Biochemist: What is the target, and where does the antibody meet it?

Structural biologist: It is the RCK N-terminal domain of probable potassium channel protein 2 from Methanocaldococcus jannaschii. The site spans helices and strands, with a hydrophobic patch bordered by charged, mostly basic, residues. Every structure and binding effect here comes from computation rather than measurement.

Biochemist: These are the starting sequences, numbered sequentially along each chain.

Target: KDHYIICGYGRLGKVVGEKFIEENIPFIAIDINEDVLKEEYEKYPDKFLYIVGDAKKEEVLKKAKIDKAKGLIATLPSDADNVFLTLTARELNPNILITAKADEKEAIRKLKIAGANRVVS

Antibody Fv: VH: EVQLVQSGAEVKKPGSSVKVSCKASGYSFITSIISWVRQAPGQGLEWMGEIDVVLDLKYYAQKFQGRVTITADESTSTAYMELSSLRSEDTAVYYCARLSEDSPTAFDYWGQGTLVTVSS VL: NFMLTQPHSVSESPGKTVTISCTRSSGSISSNSVQWYQQRPGSAPTTVIYRNDERPSGVPDRFSGSIDSSSNSASLTISGLKTEDEADYYCQSWDQLLLSTVFGGGTKLTVL

Predicted starting complex, target first:
Amino acid sequence: KDHYIICGYGRLGKVVGEKFIEENIPFIAIDINEDVLKEEYEKYPDKFLYIVGDAKKEEVLKKAKIDKAKGLIATLPSDADNVFLTLTARELNPNILITAKADEKEAIRKLKIAGANRVVS
Amino acid sequence: EVQLVQSGAEVKKPGSSVKVSCKASGYSFITSIISWVRQAPGQGLEWMGEIDVVLDLKYYAQKFQGRVTITADESTSTAYMELSSLRSEDTAVYYCARLSEDSPTAFDYWGQGTLVTVSS
Amino acid sequence: NFMLTQPHSVSESPGKTVTISCTRSSGSISSNSVQWYQQRPGSAPTTVIYRNDERPSGVPDRFSGSIDSSSNSASLTISGLKTEDEADYYCQSWDQLLLSTVFGGGTKLTVL
């Protein structure tokens, strides 16, 4: 409740997650790679909550309680995946703050259309 | 509770720069998106740009592109707006405002405003 | 890249009801939520309506907001007008294509 969802726990996701840990901001991390998540859990077992799964899937976002989240950070490796994730997240929560990563200029426009409030290049 | 406290009024000469501060308290600053909005005497509100603090992600209105720089210092919970190459038409009250936690497009708290006067 | 158009001024007597319009020039008013801010002379704006029709804590229920898709407009309605309601009122929305905030031109409310 009133938490953030970090989709993709690579370089950017980890930077955001560790800032949230330092500031005691509640969040749930989602990544398909369990090893990355377990490694971070071992460093911060009382503060790091995670779901192993594909963040593009509705059931995974619902497990993360997206209907009660206030922010989502879309940092999957592929621009196409971030566009799909953004579309799905906006359908599930019209009011959530969505910030999405884009590697290509073309993806910036698509992420805006998909419902991202902010886009990181 | 939640407060945004801005730096004091400034008088500047044309061609110089001004840097206005906005210190946040009463909530966790790192999750903030802070916008800067100005209001010339007798005029309406004009959005200048914003910063997403945790990502250091900045957006500027086209009118101010190249002249405005918005930054944040997480250690002091303070956002800054710097406007360069000042002209007399930049005389205005400058506000910071926080994006609402309940809506990604609404402001819920405003600073008290900082009057910047540009005169020769 | 849209504009929000408000009447320049409105006036009404204490105890009556006033409605301030906010018309979007292109794209749908329903695309993003509309907010309303009250600004008394010499003071910073304060939020009186967000998400089209919701009131922040402390805002009296005589302030209400609505959306009319057919006229592509939002409205702020103040019933039971009080002299303290005399202020400038701004509507605001989000431009999803430019990722930027758009303010209406403002409406001066006079309570006679």
């Amino acid at each position: 409740k009133d938490h953030y969802i970090i989709c993709g726990y690579g370089r950017l996701g980890k930077v955001v997650g560790e800032k949230f840990i330092e500031e005691n901001i509640p969040f749930i991390a989602i990544d398909i790679n369990e090893d990355v998540l377990k490694e971070e859990y071992e460093k911060y077992p009382d503060k790091f909550l995670y779901i192993v799964g594909d963040a593009k899937k509705e059931e995974v976002l619902k497990k993360a309680k997206i209907d009660k989240a206030k922010g989502l950070i879309a940092t999957l490796p592929s621009d196409a995946d971030n566009v799909f994730l953004t579309l799905t997240a906006r359908e599930l929560n019209p009011n959530i703050l969505i910030t999405a990563k884009a590697d290509e200029k073309e993806a910036i426009r698509k992420l805006k259309i998909a419902g991202a409030n902010r886009v990181v290049s | 509770e939640v407060q945004l406290v801005q730096s004091g009024a400034e008088v500047k000469k044309p061609g110089s720069s001004v840097k206005v501060s906005c210190k946040a308290s009463g909530y966790s600053f790192i999750t903030s998106i802070i916008s800067w909005v100005r209001q010339a005497p007798g005029q309406g509100l004009e959005w200048m740009g914003e910063i997403d603090v945790v990502l250091d992600l900045k957006y500027y209105a086209q009118k101010f592109q190249g002249r405005v720089t918005i930054t944040a210092d997480e250690s002091t919970s303070t956002a800054y707006m710097e406007l360069s190459s000042l002209r007399s038409e930049d005389t205005a009250v400058y506000y910071c405002a926080r994006l609402s936690e309940d809506s990604p497009t609404a402001f819920d708290y405003w600073g008290q405003g900082t009057l910047v006067t540009v005169s020769s | 890249n849209f504009m929000l158009t408000q009447p320049h001024s409105v006036s009404e007597s204490p105890g009556k009801t006033v409605t301030i319009s906010c018309t979007r020039s292109s794209g749908s008013i329903s695309s993003n939520s509309v907010q309303w801010y009250q600004q008394r002379p010499g003071s910073a704006p304060t939020t009186v309506i967000y998400r089209n029709d919701e009131r922040p804590s402390g805002v009296p229920d005589r302030f209400s907001g609505s959306i009319d898709s057919s006229s592509n407009s939002a409205s702020l309605t103040i019933s039971g007008l009080k002299t303290e309601d005399e202020a400038d009122y701004y509507c605001q929305s989000w431009d999803q294509l430019l990722l930027s905030t758009v303010f209406g031109g403002g409406t001066k409310l006079t309570v006679l």

If we label antibody residues VH or VL and leave target residues unlabelled, how does the interface begin?

Structural biologist: VH I30 lies against K19, E23 and I25, VH L57 and VH Y59 follow the strand carrying R118, and VH P104 rests on N95, L97 and N117. VH E50 forms a salt bridge with R118, while CDR-L3 meets K112.

Biochemist: What happens with VH V54W in CDR-H2 and VH P104S in CDR-H3?

Structural biologist: Predicted binding is greatly reduced, so the starting design remains our baseline. VH V54 packs against K19 and hydrogen-bonds to it through its backbone, but the mutant cannot be placed reliably. Tryptophan may crowd the helix, or losing proline may loosen CDR-H3; this step cannot separate them.

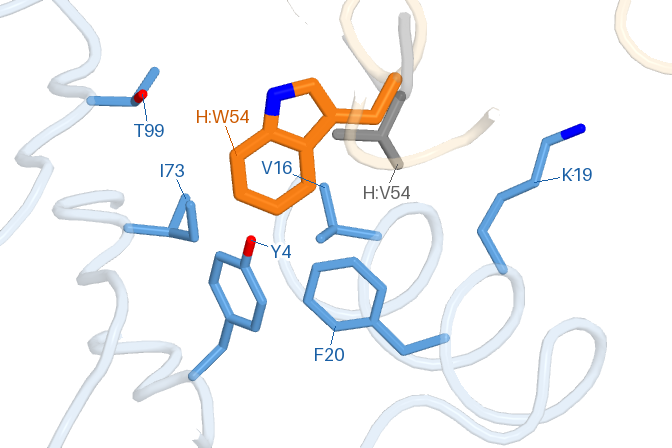
VH V54W near V16, K19 and F20, with the old side chain gray, the new one orange and target residues blue. Dashes in these pictures mark polar contacts in a single prediction; the text follows the consensus of the predictions, so the two can differ.

Biochemist: And VH D52E, in CDR-H2?

Structural biologist: It scores far above the baseline and replaces it. Aspartate only grazes T99 and R118, whereas glutamate packs against T99 and hydrogen-bonds to it. The extra methylene probably brings the carboxylate within reach. VH L55 also gains contact with V16, and VL L99 with R118.

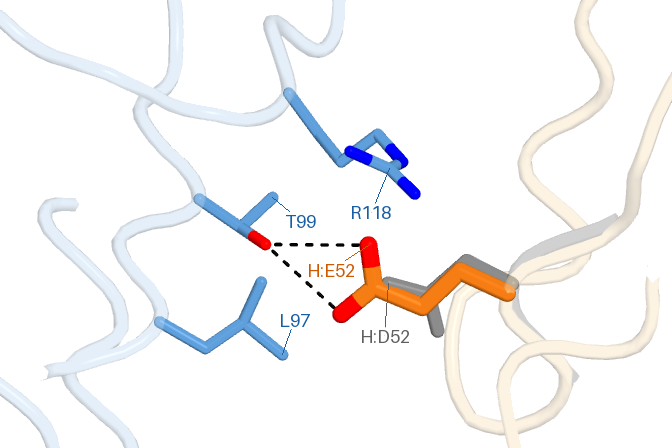
VH D52E beside L97, T99 and R118.

Biochemist: How about VH E101D in CDR-H3 with VL L97M in CDR-L3?

Structural biologist: Predicted binding is improved, and both carry forward. The shorter acid preserves a salt bridge to K70. Methionine keeps the backbone hydrogen bond to K112 and adds packing against K112 and I113, although VL L99 leaves R118. Its flexible chain may fit that helix better, but neither mutation is tested alone.

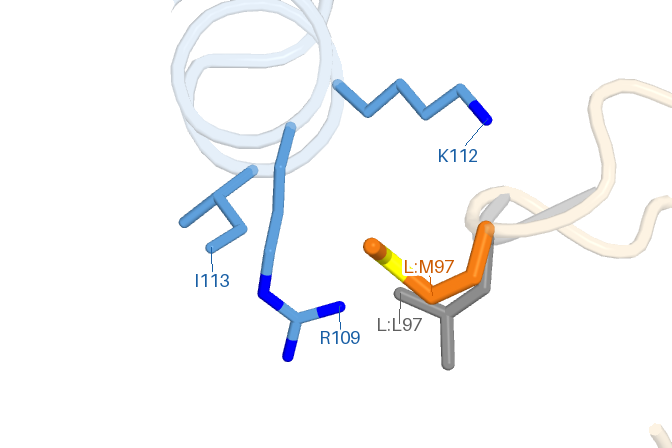
VL L97M beside R109, K112 and I113.

Biochemist: What comes of VH P104E with VL L99N in CDR-L3?

Structural biologist: The pair underperforms badly in silico and is dropped. Proline's packing on N95, L97 and N117 dwindles to a glancing touch of N117. Asparagine hydrogen-bonds to K112 but gives up leucine's packing against K112 and N117. Polar side chains seem to be poor substitutes for that nonpolar cover, though contacts also shift elsewhere.

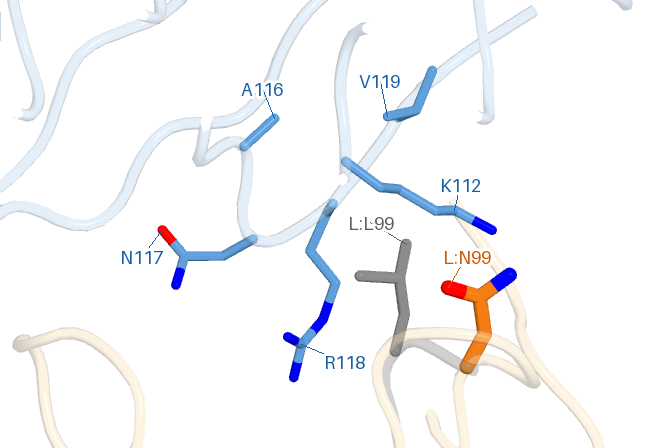
VL L99N beside K112, N117 and R118.

Biochemist: Next, VH L55F in CDR-H2 and VL N32Q in CDR-L1?

Structural biologist: This step scores slightly above the baseline, and both mutations stay. Leucine reaches L12, V16 and T99; phenylalanine extends that to I73 and V120, although VH V54 loses K19 and F20. The ring plausibly fills the hydrophobic patch more completely. VL position 32 makes no lasting contact either way, but an indirect contribution remains possible.

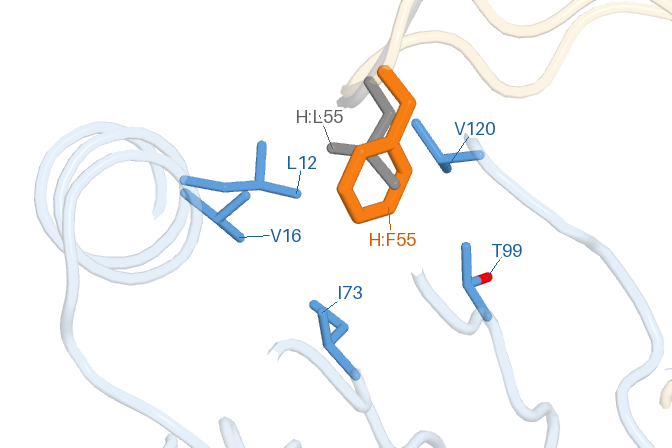
VH L55F among L12, V16, I73, T99 and V120.

Biochemist: What about VH V54E, VH F55L and VH P104A together?

Structural biologist: They score far below the baseline, which stands. With no dependable pose, the new contacts are unknown. Possible costs are a charge where valine meets V16, the loss of the aromatic ring, and a smaller, less rigid residue in place of proline.

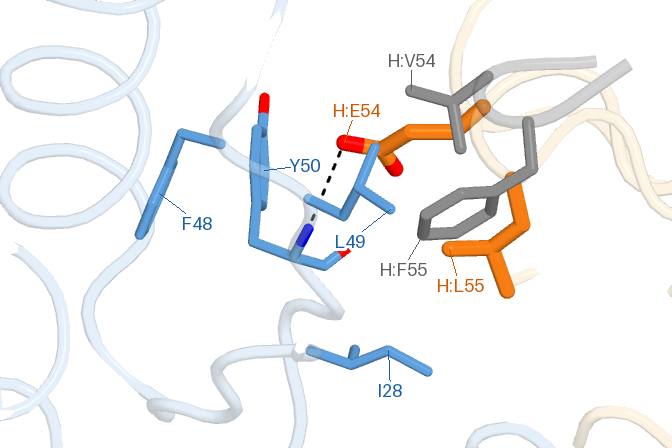
VH F55L and VH V54E, with the old binder laid onto the new pose, near target I28, F48, L49 and Y50.

Biochemist: And VH L99I and VH S103D in CDR-H3, plus VL L98S in CDR-L3?

Structural biologist: Predicted binding is slightly improved, making this the baseline. VH position 99 goes from brushing L97 and R118 to brushing only R118. The aspartate just reaches N95, where serine has no stable contact, and VL position 98 stays unengaged. VL W94 regains packing against R118, but these contacts do not clearly explain the gain.

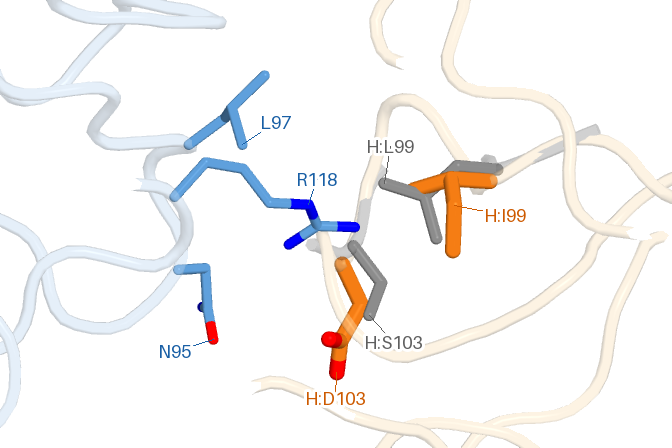
VH L99I and VH S103D near N95, L97 and R118.

Biochemist: How does VH T31I in CDR-H1 fare with VH E52M and VH D101P?

Structural biologist: Predicted binding is essentially unchanged, so none is kept. Isoleucine covers Y4, F20 and I25, as threonine does. Methionine loses the hydrogen bond to T99 but packs against T99 and R118, and proline touches K70 without the salt bridge. Those polar bonds appear replaceable, unless gains elsewhere mask their loss.

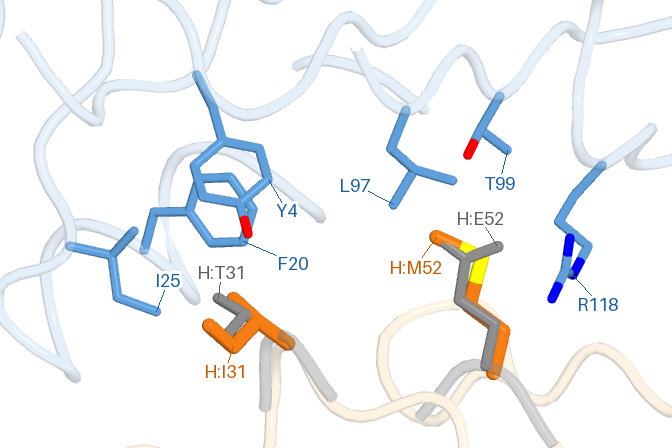
VH T31I and VH E52M with Y4, F20, I25, T99 and R118.

Biochemist: Suppose VH T31I comes with VH V54I instead?

Structural biologist: That slightly outperforms the baseline in silico, and both are retained. VH I31 keeps Y4 and I25 but loses F20, while VH I54 reaches K19 and F20 beyond valine's contact with V16. VH S28 gains a hydrogen bond to E23, and the backbone of VH P104 gains one to R118. A little more hydrophobic bulk may seat the loops better.

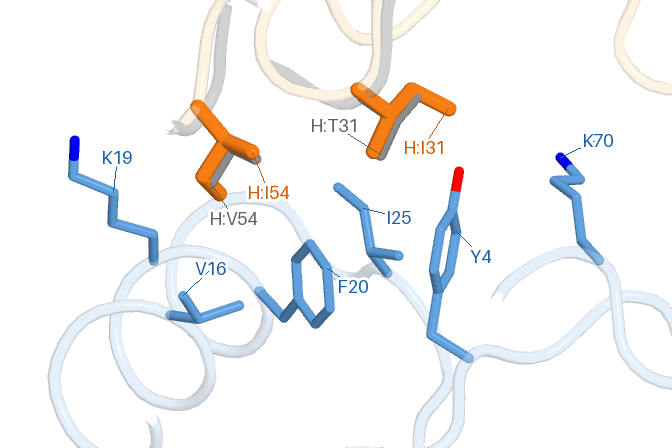
VH T31I and VH V54I with Y4, V16, K19, F20 and I25.

Biochemist: What of VH I31M, VH Y59E in CDR-H2 and VL W94Y in CDR-L3?

Structural biologist: Predicted binding is sharply reduced, and the baseline holds. The mutant's placement is too uncertain to read. Beforehand, VH I31 meets Y4 and I25, both aromatics lie against R118, and VH Y59 hydrogen-bonds to the V119 backbone. Disturbing the rings around arginine is a plausible cause, though no mutation is isolated.

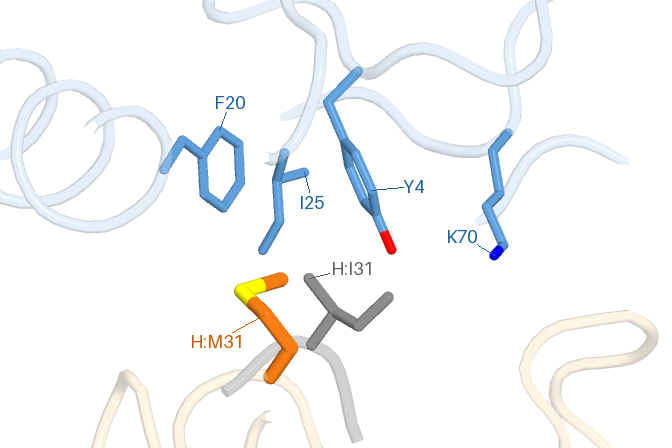
VH I31M near Y4, F20, I25 and K70.

Biochemist: And reverting with VH I31T while adding VH E52Q?

Structural biologist: It scores about level, leaving the baseline in place. Threonine still meets Y4 and I25, and glutamine keeps the hydrogen bond to T99 with less packing. That suggests VH position 52 does not need a negative charge.

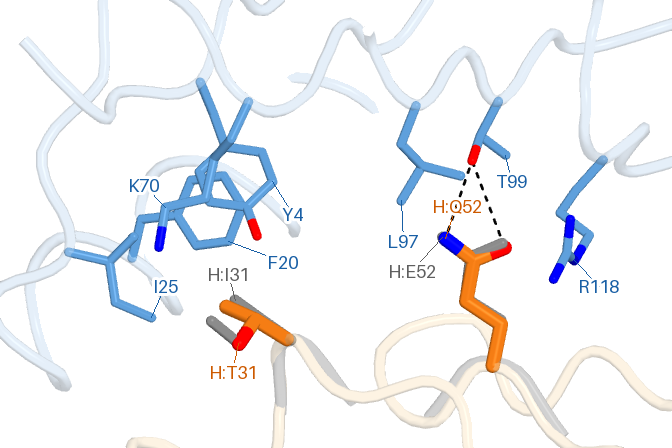
VH I31T and VH E52Q with Y4, I25, T99 and R118.

Biochemist: What does VH I54V do alone?

Structural biologist: Predicted binding is about the same, and isoleucine stays. Valine holds V16 but lets go of K19 and F20, while VH I31 picks up F20. These positions may share the job of covering that ring, so the earlier gain cannot be assigned to VH I54 alone.

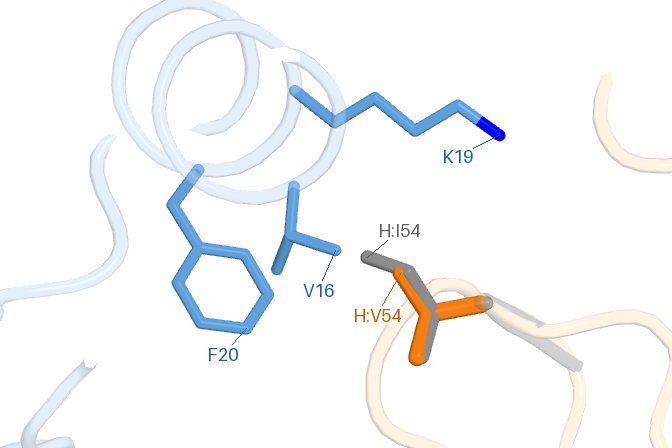
VH I54V beside V16, K19 and F20.

Biochemist: How about VH L57Q in CDR-H2, with VH Y59W and VH D103Q?

Structural biologist: The step roughly ties in silico and is not adopted. Glutamine keeps only V120 of leucine's contacts with R118, V119 and V120. Tryptophan loses the hydrogen bond to V119 but still lies against R118, where its broad ring may compensate. Either residue at VH position 103 merely skims N95.

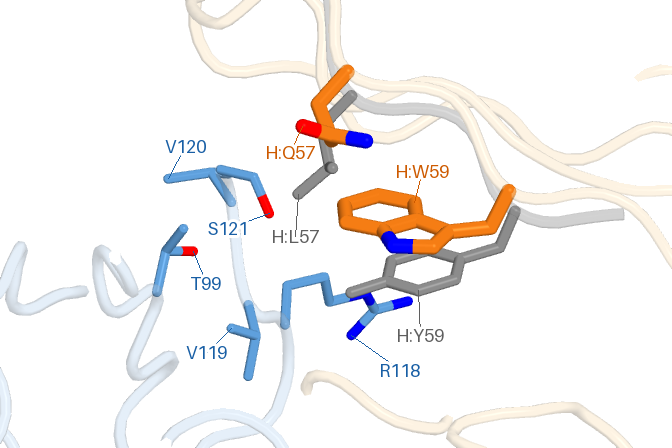
VH L57Q and VH Y59W along R118, V119 and V120.

Biochemist: And VH S28T in CDR-H1 with VH E52F?

Structural biologist: Predicted binding hardly moves, so the baseline stays. Threonine packs against E23 and I25 without serine's hydrogen bond to E23. Phenylalanine trades the hydrogen bond to T99 for packing across L97, T99 and R118. Nonpolar contact can apparently stand in for polar bonding here.

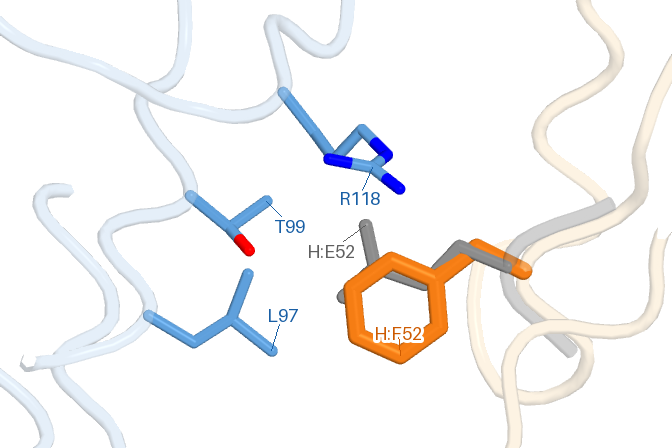
VH E52F beside L97, T99 and R118.

Biochemist: What follows from VH I30H in CDR-H1 and VH Y59F?

Structural biologist: They score far below the baseline and are discarded. Isoleucine spans K19, F20, E23 and I25, whereas histidine engages only E23, albeit with a hydrogen bond. Phenylalanine keeps R118 but lacks the hydroxyl that bonds to V119. Since the step with VH Y59W tolerates losing that bond, histidine is the likelier cause, though unproven.

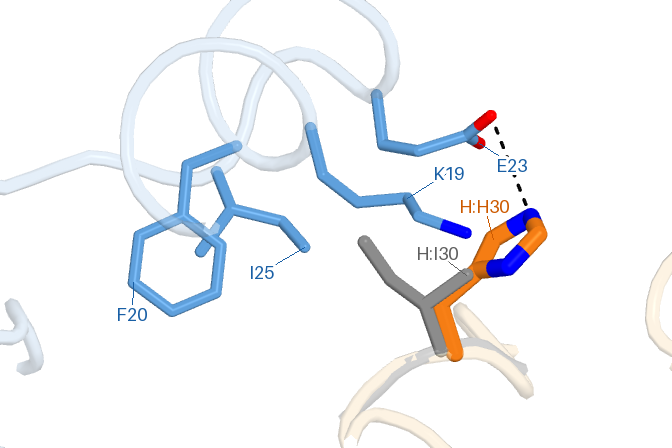
VH I30H beside K19, F20, E23 and I25.

Biochemist: And VH I33Y, in CDR-H1?

Structural biologist: Predicted binding is greatly reduced, so isoleucine remains. Tyrosine keeps the contacts with L97 and R118 and adds a hydrogen bond to T99. However, VH E52 loses its packing against T99, and VH I30 loses F20 and I25. The larger ring probably displaces its neighbours, costing more than the new bond returns.

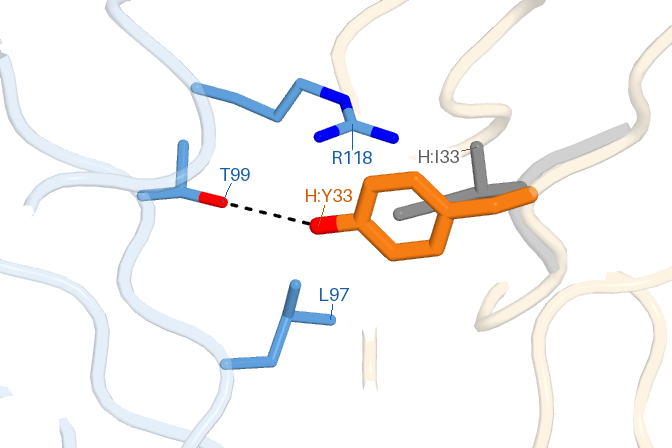
VH I33Y beside L97, T99 and R118.

Biochemist: Which design comes out best overall?

Structural biologist: The one carrying T31I, D52E, V54I, L55F, L99I, E101D and S103D in VH, and N32Q, L97M and L98S in VL. It far outperforms the start in silico, and its interface is predicted with confidence.

Final design: VH: EVQLVQSGAEVKKPGSSVKVSCKASGYSFIISIISWVRQAPGQGLEWMGEIEVIFDLKYYAQKFQGRVTITADESTSTAYMELSSLRSEDTAVYYCARISDDDPTAFDYWGQGTLVTVSS VL: NFMLTQPHSVSESPGKTVTISCTRSSGSISSQSVQWYQQRPGSAPTTVIYRNDERPSGVPDRFSGSIDSSSNSASLTISGLKTEDEADYYCQSWDQMSLSTVFGGGTKLTVL

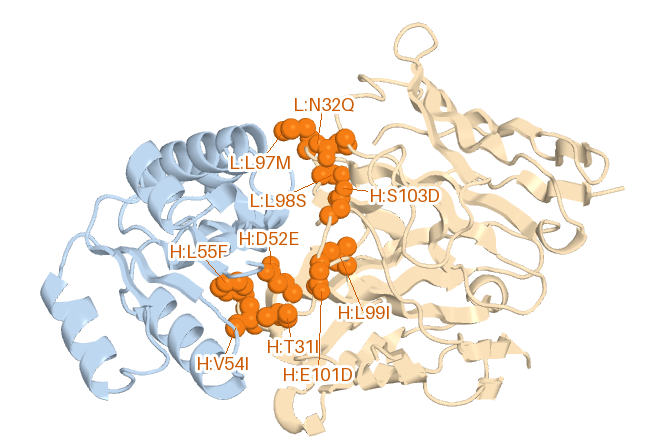
The whole final complex, with the target pale blue, the binder pale orange and side chains that differ from the start as orange spheres.

Biochemist: So what does this target want from a binder?

Structural biologist: The predictions favor hydrophobic cover from L12 to I25, supplied by VH I30 and VH F55, with valine or isoleucine at VH position 54 and threonine or isoleucine at VH position 31. At VH position 52 they favor enough length to reach T99. Glutamate gives the clearest gain, while glutamine, methionine and phenylalanine hold level alongside other mutations.

Around R118, the favored arrangement is the acid VH E50, the compact VH I33, and aromatics at VH position 59 and VL position 94. VH P104 covers N95, L97 and N117, while the nonpolar VL M97 and VL L99 lie around K112. Every step replacing that proline scores far lower, although each includes other mutations.

The predictions argue against tyrosine at VH position 33 and, less conclusively, against great bulk or charge at VH position 54 and polar replacements for VH I30 or VL L99. At VH I30, VH I33 and VL L99, they favor preserving the packing over gaining a hydrogen bond.